Substitutions in an antibody Fv modelled against a Curtobacterium protein

The target was a colicin D immunity protein domain-containing protein from an unclassified Curtobacterium: MIDDGTRARGNIAHAQRLILLLQSGATSFRVFCSEIENSLRELDGYFDAHGSLIDSWEYFETVNALMLESEAFRPDVRTVEQHVNRLRENLMRLSETSSGE

The starting Fv had these heavy and light chains: VH: DVQLQESGPSLVKPSQTLSLTCSVTGDSVTSNAWSWIRKFPGNRLEYMGYVSSSGGAYYNPSLKSRISITRDTSKNQYYLDLNSVTTEDTATYYCANRALVYWGQGTLVTVSA VL: DIVLTQSPATLSVTPGNSVSLSCRASQSVNKALHWYQQKSHESPRLLIKAASQLQSGIPSRFSGSGSGTDFTLSINSVETEDFGMYFCQQYDKSPWTFGGGTKLEIK

Here is the predicted structure of the unmutated complex.
Amino acid sequence: MIDDGTRARGNIAHAQRLILLLQSGATSFRVFCSEIENSLRELDGYFDAHGSLIDSWEYFETVNALMLESEAFRPDVRTVEQHVNRLRENLMRLSETSSGE
Amino acid sequence: DVQLQESGPSLVKPSQTLSLTCSVTGDSVTSNAWSWIRKFPGNRLEYMGYVSSSGGAYYNPSLKSRISITRDTSKNQYYLDLNSVTTEDTATYYCANRALVYWGQGTLVTVSA
Amino acid sequence: DIVLTQSPATLSVTPGNSVSLSCRASQSVNKALHWYQQKSHESPRLLIKAASQLQSGIPSRFSGSGSGTDFTLSINSVETEDFGMYFCQQYDKSPWTFGGGTKLEIK
């Protein structure tokens, strides 16, 4: 059985890669939301369900749903950036904790 | 066109489980995320939770011990189960997509002895 | 939870006049705020997305503005079909919350 710290580091790395792909335009919100959900759910349980990772993911899923409904929808760039930065910072904190184990 | 239709009992006794079905047409239940919302007497709306396109369920913390949202991909339906209801759960219940653009017509559920 | 406070609770207007409805959040929701209309015995109808983006099929007399904690829905030249309830809803933080509503009624 893989150690919980190793599993957490794998999920963090996966989420971090997806963020970079999203920011570079190499992935869509649909693919991003589809691929990141399981990693964030796994980390949320590991992080004691404080909800900060879930808040950002739910925001992105909502933007994706709005874009699927209307191609003309344009999410607010600053709000997207705030959620991306919040998620990145939280993943970095978890990475420090997981690696220190 | 996406259409949603709630179905289930209109009367439930206290302490029982309120169970509702949302039938989805015009989209696959696995291609989107799907919500439950309720409107109390007096026009107060509460977002109850949703099931994601991957099948994960997410709940309002105020309901977390009593609520279950599930889906059946073969029937293209998703469900609300609310346990241990009281008269304060009397409300009109709506299903909707995650973006809250497509709503069902709503079904009034009264909790009464 | 983020509390959305709508004011006024009731707004009486003569058709043809313009009105503004307020929604204030207990903490910043950035621009992650929608406006809905709900008439008696109907489901909510999305009017404005992301504070200011008009939903497809909604008349251009509706507009939204605001960011952070203070949001406004404006209706220029109110028409008789506009009377009903109006709700704001935030999606910046879980759980999603709705305002208490403003009833727009004929004066």
């Amino acid at each position: 059985m893989i150690d919980d710290g190793t599993r957490a580091r794998g999920n963090i790395a996966h989420a971090q890669r997806l963020i970079l792909l999203l920011q570079s335009g190499a992935t869509s919100f649909r693919v991003f939301c589809s691929e990141i959900e399981n990693s964030l759910r796994e980390l949320d349980g590991y992080f004691d369900a404080h909800g900060s990772l879930i808040d950002s993911w739910e925001y992105f899923e909502t933007v994706n749903a709005l874009m699927l409904e209307s191609e003309a929808f344009r999410p607010d760039v600053r709000t997207v950036e705030q959620h991306v930065n919040r998620l990145r910072e939280n993943l970095m904190r978890l990475s420090e904790t997981s690696s220190g184990e | 066109d996406v259409q949603l239709q709630e179905s289930g009992p209109s009367l439930v006794k206290p302490s029982q489980t309120l169970s509702l079905t949302c039938s989805v047409t015009g989209d696959s239940v696995t291609s989107n995320a799907w919500s439950w919302i309720r409107k109390f007497p007096g026009n107060r709306l509460e977002y109850m939770g949703y099931v994601s396109s991957s099948g994960g369920a997410y709940y309002n913390p105020s309901l977390k011990s009593r609520i279950s949202i599930t889906r059946d991909t073969s029937k293209n339906q998703y469900y609300l189960d609310l346990n241990s209801v009281t008269t304060e759960d009397t409300a009109t219940y709506y299903c909707a997509n995650r973006a809250l653009v497509y709503w069902g017509q709503g079904t009034l559920v009264t909790v009464s002895a | 939870d983020i509390v959305l406070t709508q004011s006024p609770a009731t707004l009486s207007v003569t058709p043809g006049n313009s009105v503004s409805l307020s929604c204030r959040a207990s903490q910043s929701v950035n621009k992650a705020l929608h406006w809905y209309q709900q008439k008696s015995h109907e489901s909510p109808r999305l009017l404005i997305k992301a504070a200011s983006q008009l939903q497809s099929g909604i008349p251009s007399r509706f507009s939204g503005s605001g960011s952070g904690t203070d949001f406004t829905l404006s209706i220029n030249s109110v028409e008789t079909e506009d009377f009903g309830m109006y709700f704001c809803q935030q999606y910046d933080k879980s759980p999603w919350t709705f305002g208490g509503g403003t009833k727009l009624e004929i004066k």

The site was mainly helical, with acidic Glu37, Asp55, Glu58, Glu61 and Glu69 alongside nonpolar surface from Trp57, Tyr59, Leu66 and the loop residue Phe73. Numbering is sequential along each chain; antibody residues are marked heavy or light, and all others belong to the target. Every structure was computed, and every verdict on binding is a prediction from a modelled interface score, not a measurement.

The first mutant combined heavy A99R + light N30V. Heavy Ala99 had rested against Ala65 and Leu66, while light Asn30 had touched Thr79 and hydrogen-bonded to Gln82. It scored far below the starting design and yielded no reliable pose. Crowding by arginine or loss of the hydrogen bond could have been responsible.

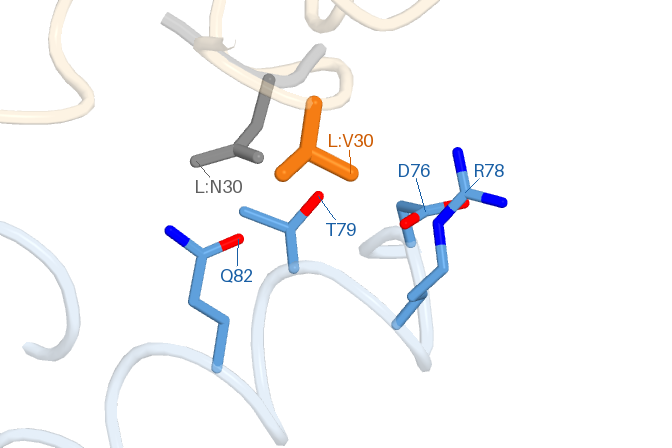
Light N30V near Asp76, Thr79 and Gln82, with the old side chain gray, the new one orange and target residues blue. Here and below, any dashes link polar atoms that lie close in one sampled model; the text follows the consensus of the predictions, so the two can differ.

Heavy S54H replaced a serine hydrogen-bonded to Glu37. The score was essentially unchanged, and the starting design was retained. Histidine bonded to Asn38 and lay against Arg41, but neighbouring hydrogen bonds to Glu37 and Arg41 disappeared, suggesting an even trade.

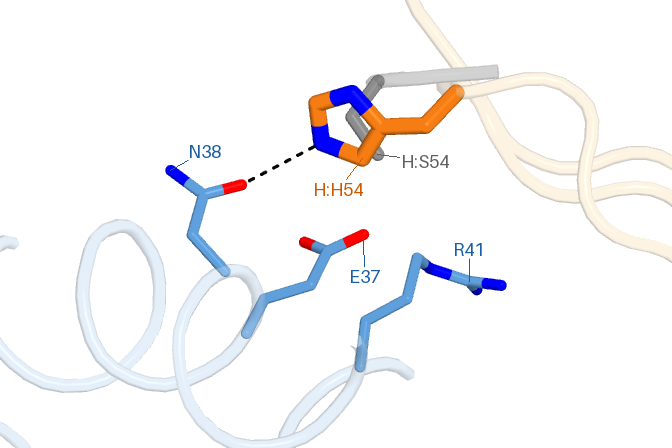
Heavy S54H with Glu37, Asn38 and Arg41.

In heavy S52R + S53G + R98K, the original residues had, respectively, hydrogen-bonded to Glu37, made no steady contact, and formed salt bridges with Glu58 and Glu61. This mutant scored above the start and became the best design so far. Heavy Arg52 bridged to Glu61 and packed against Trp57 and Arg41, despite sharing the latter's charge. Heavy Lys98 only grazed the target, and heavy Gly53 remained out of contact. Arginine's reach and charge plausibly suited this acidic, aromatic patch, although no substitution was isolated.

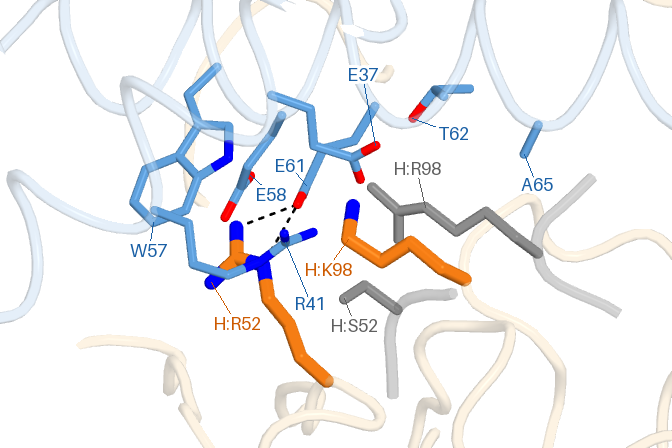
Heavy S52R + R98K with Glu37, Arg41, Trp57, Glu58 and Glu61.

Light K93D reversed the charge of a lysine lying against Asp55 and close to Arg86. The result was far inferior by the score, even though aspartate formed a salt bridge with Arg86. Losing the Asp55 contact and adding an acid near that carboxylate may have outweighed the new pairing.

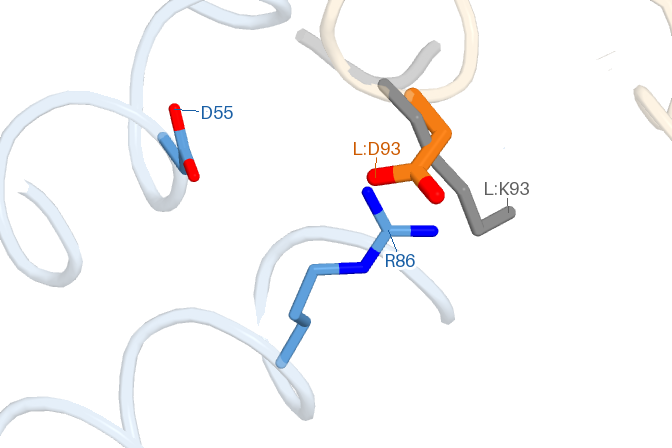
Light K93D with Asp55 and Arg86.

Heavy R52D + light K31R + light S94G altered the Glu61 bridge, a lysine touching Asp76 and Thr79, and a serine whose backbone bonded to Asp55. It scored below the best design so far. Light Arg31 gained a salt bridge to Asp76, and light Gly94 kept the backbone bond. Heavy Asp52 paired with Arg41 but faced Glu61 and gave up the Trp57 packing, a possible source of the decline.

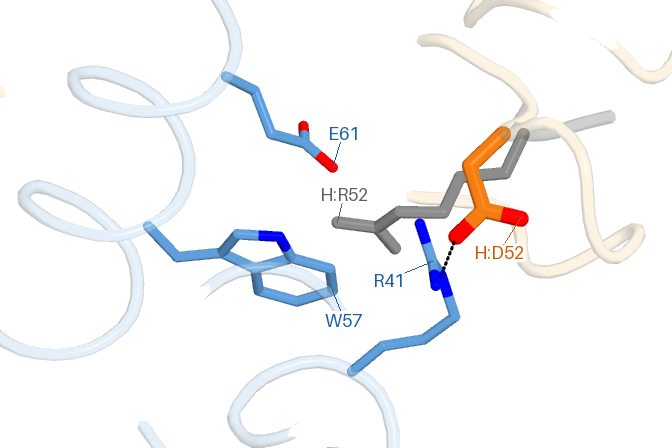
Heavy R52D with Arg41, Trp57 and Glu61.

Light D92Y removed an aspartate that hydrogen-bonded to His83 and bridged to Arg86. The mutant scored far lower. Tyrosine reached Thr79, Gln82, His83 and Arg86, yet the salt bridge vanished, as did the contacts of light Lys31 with Thr79 and light Ala32 with Tyr59. A compact acid apparently fitted better than a bulky ring.

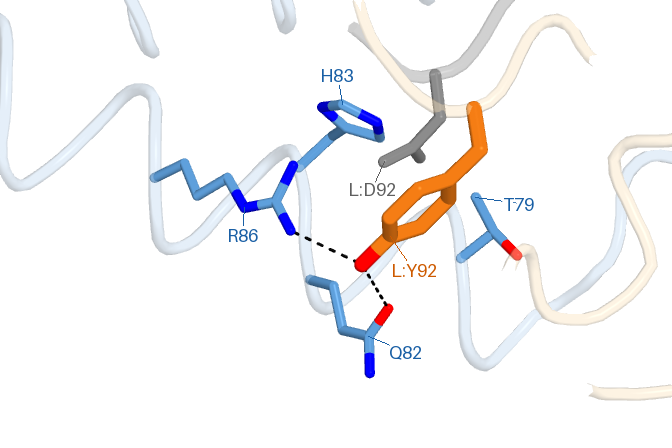
Light D92Y with Thr79, Gln82, His83 and Arg86.

Heavy Y58E + K98D replaced a tyrosine then contacting Asp44 and Trp57, and a lysine skimming Glu58, Glu61 and Thr62. It was greatly inferior by the score, and could not be placed with confidence. Two more carboxylates facing an acidic surface probably caused repulsion.

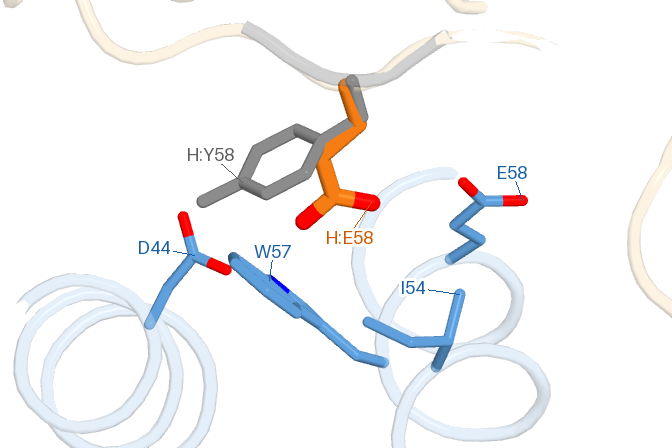
Heavy Y58E, laid onto the earlier design's pose, with Asp44, Ile54, Trp57 and Glu58.

Heavy S54H + light Y91F changed a serine now scarcely reaching Arg41 and a tyrosine packed against Tyr59 and Thr62. The pair scored above the best design so far and replaced it. Histidine settled against Arg41, while phenylalanine preserved both ring contacts. Shedding a hydroxyl with no evident target partner may have eased burial. However, heavy S54H had been neutral only in a different background, so the credit could not be assigned.

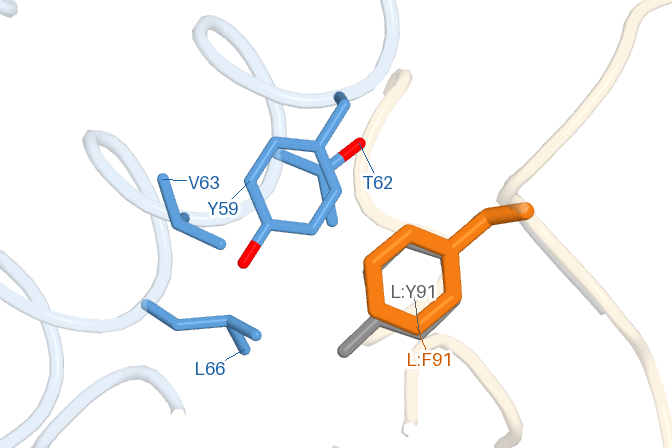
Light Y91F with Tyr59, Thr62, Val63 and Leu66.

Heavy Y50H exchanged a tyrosine that both packed against and hydrogen-bonded to Glu58. The score stayed about level, and the substitution was not kept. Histidine maintained the bond, and new salt bridges from heavy Arg52 and Lys98 perhaps offset the lost packing and the lost bond between light Trp96 and Glu58.

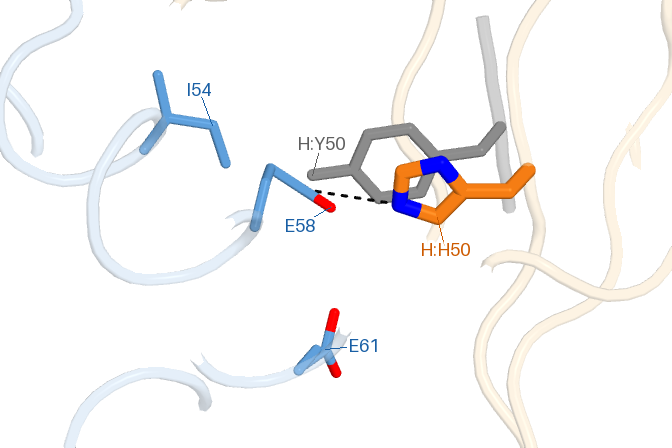
Heavy Y50H with Ile54, Glu58 and Glu61.

Light K49I altered a framework lysine lying across Leu66 and Phe73. This mutant scored far below the best design so far. Isoleucine touched the same two residues, so packing contacts did not explain the drop. Removing a positive charge near Glu69 was one possible cause.

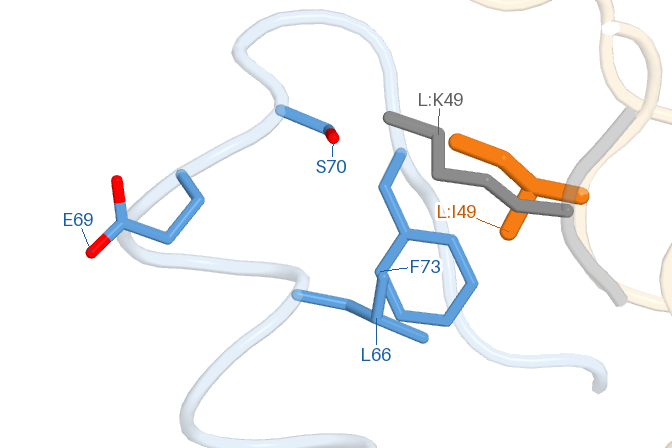
Light K49I with Leu66, Glu69, Ser70 and Phe73.

Heavy V101L lengthened a valine that only brushed Leu66. It proved superior by the score and was carried forward. Leucine packed against both Leu66 and Glu69 with no other contact changes, suggesting that its extra carbon filled a gap.

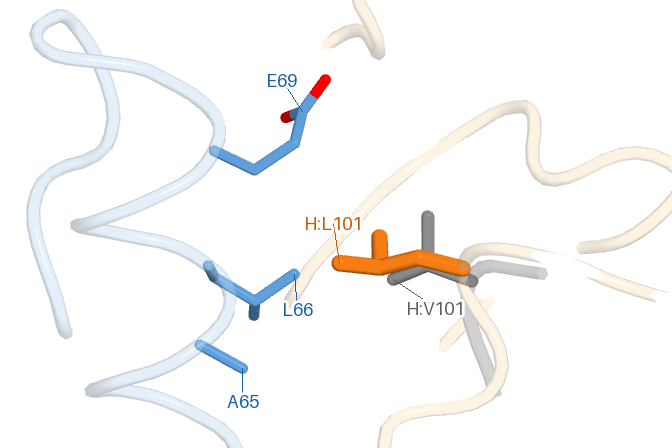
Heavy V101L with Ala65, Leu66 and Glu69.

Heavy H54S + heavy L101Y + light A32E changed residues resting, respectively, on Arg41, on Leu66 and Glu69, and on Tyr59. The combination scored far lower. Serine still met Arg41, but heavy Tyr101 lost Leu66 and hardly reached Glu69. Light Glu32 gained a hydrogen bond to Thr79 while approaching the like charge of Asp76. Poorer packing and repulsion may both have contributed.

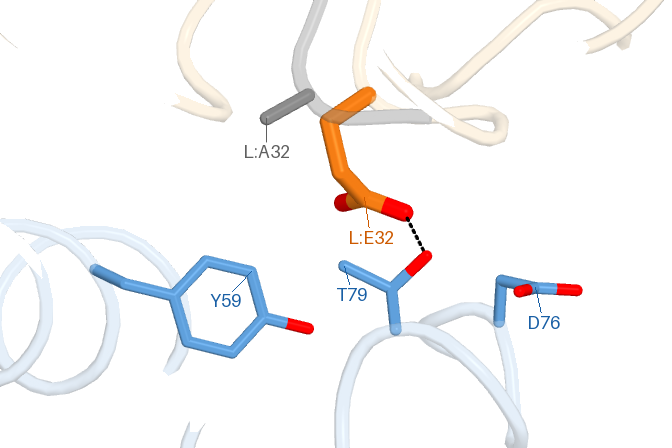
Light A32E with Tyr59, Asp76 and Thr79.

Heavy A99L + light K49Y + light W96T replaced an alanine against Thr62, the lysine on Leu66 and Phe73 that now also bridged to Glu69, and a tryptophan bonded to Glu58. The mutant was far inferior by the score and had no dependable pose. Added bulk or the loss of either glutamate partner might have disrupted the fit.

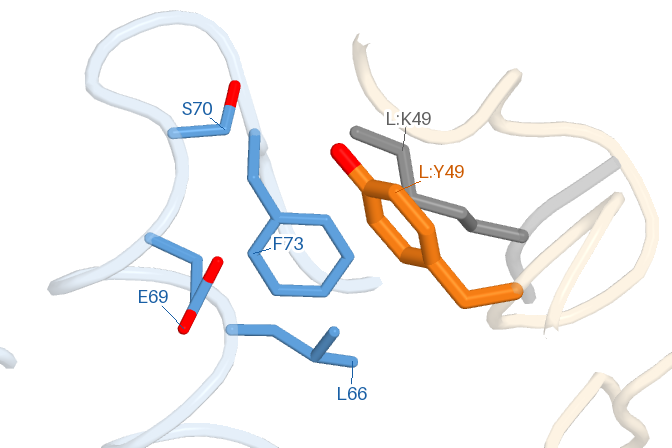
Light K49Y with Leu66, Glu69, Ser70 and Phe73.

In heavy R52K + H54E + A99Y, the arginine had bridged Glu37 and Glu61 and touched Trp57, the histidine had met Arg41, and the alanine Thr62. It scored below the best design so far. Heavy Tyr99 packed against Glu61, Thr62 and Ala65, so a large residue could be accommodated there. Heavy Glu54 barely reached Arg41, and heavy Lys52 kept neither salt bridge while sitting near Arg41. Positive charge alone seemed unable to replace arginine's broad guanidinium group.

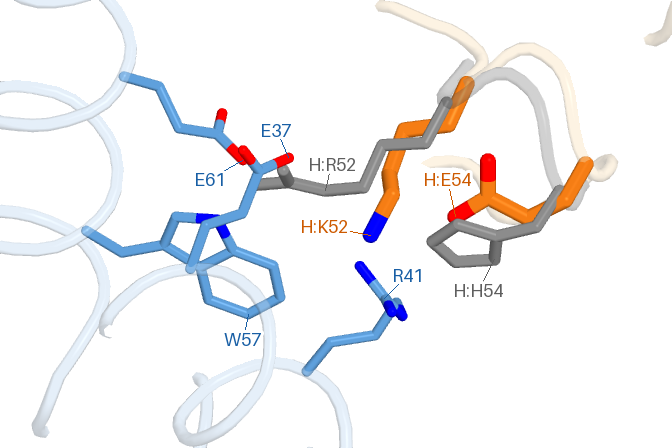
Heavy R52K + H54E with Glu37, Arg41, Trp57 and Glu61.

Heavy Y58L + light W96T removed a tyrosine now against Ile54 and the tryptophan that packed against and bonded to Glu58. This pair was inferior by the score. Leucine contacted Glu58 instead of Ile54, threonine scarcely reached Glu58, and heavy Tyr50 lost its bond to that residue. New hydrogen bonds to Glu69 apparently did not compensate for the missing aromatic contacts.

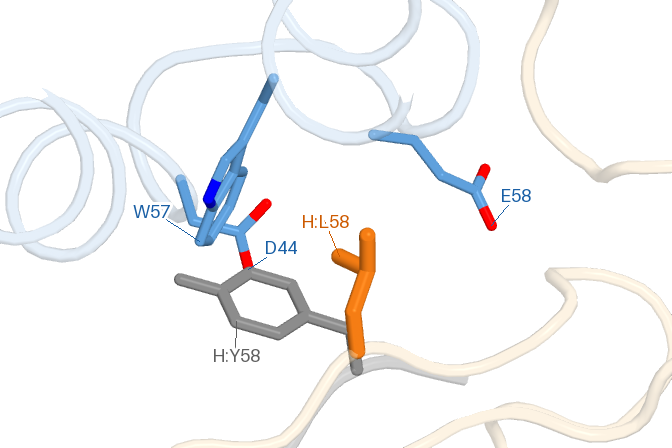
Heavy Y58L with Asp44, Trp57 and Glu58, the old binder laid onto the new pose.

The best design overall carried heavy S52R + S53G + S54H + R98K + V101L and light Y91F. It scored far above the start, with a confidently predicted interface, and its sequences were: VH: DVQLQESGPSLVKPSQTLSLTCSVTGDSVTSNAWSWIRKFPGNRLEYMGYVRGHGGAYYNPSLKSRISITRDTSKNQYYLDLNSVTTEDTATYYCANKALLYWGQGTLVTVSA VL: DIVLTQSPATLSVTPGNSVSLSCRASQSVNKALHWYQQKSHESPRLLIKAASQLQSGIPSRFSGSGSGTDFTLSINSVETEDFGMYFCQQFDKSPWTFGGGTKLEIK

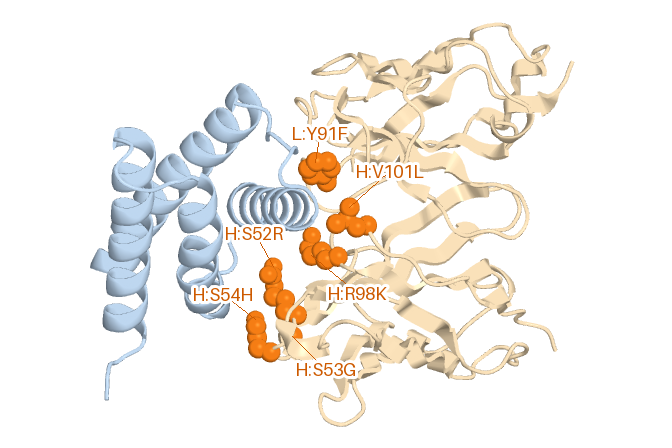
The final complex, with the target pale blue, the binder pale orange and side chains that differ from the start as orange spheres.

Taken together, the predictions favoured cationic and hydrogen-bonding partners for the target's glutamates: arginine at heavy 52 for Glu37 and Glu61, tyrosine or histidine at heavy 50 and tryptophan at light 96 for Glu58, and lysine at light 49 beside Glu69 and Phe73. They favoured leucine at heavy 101 against Leu66, and aromatic rings at light 91 against Tyr59 and Thr62 and at heavy 58 near Ile54. Aspartate was preferred at light 92, near His83 and Arg86, and lysine at light 93, by Asp55. The changes to avoid were new acids near target carboxylates, loss of the light 49 charge and, on evidence from combined mutants only, enlargement of heavy Ala99 or removal of the aromatics at heavy 58 and light 96.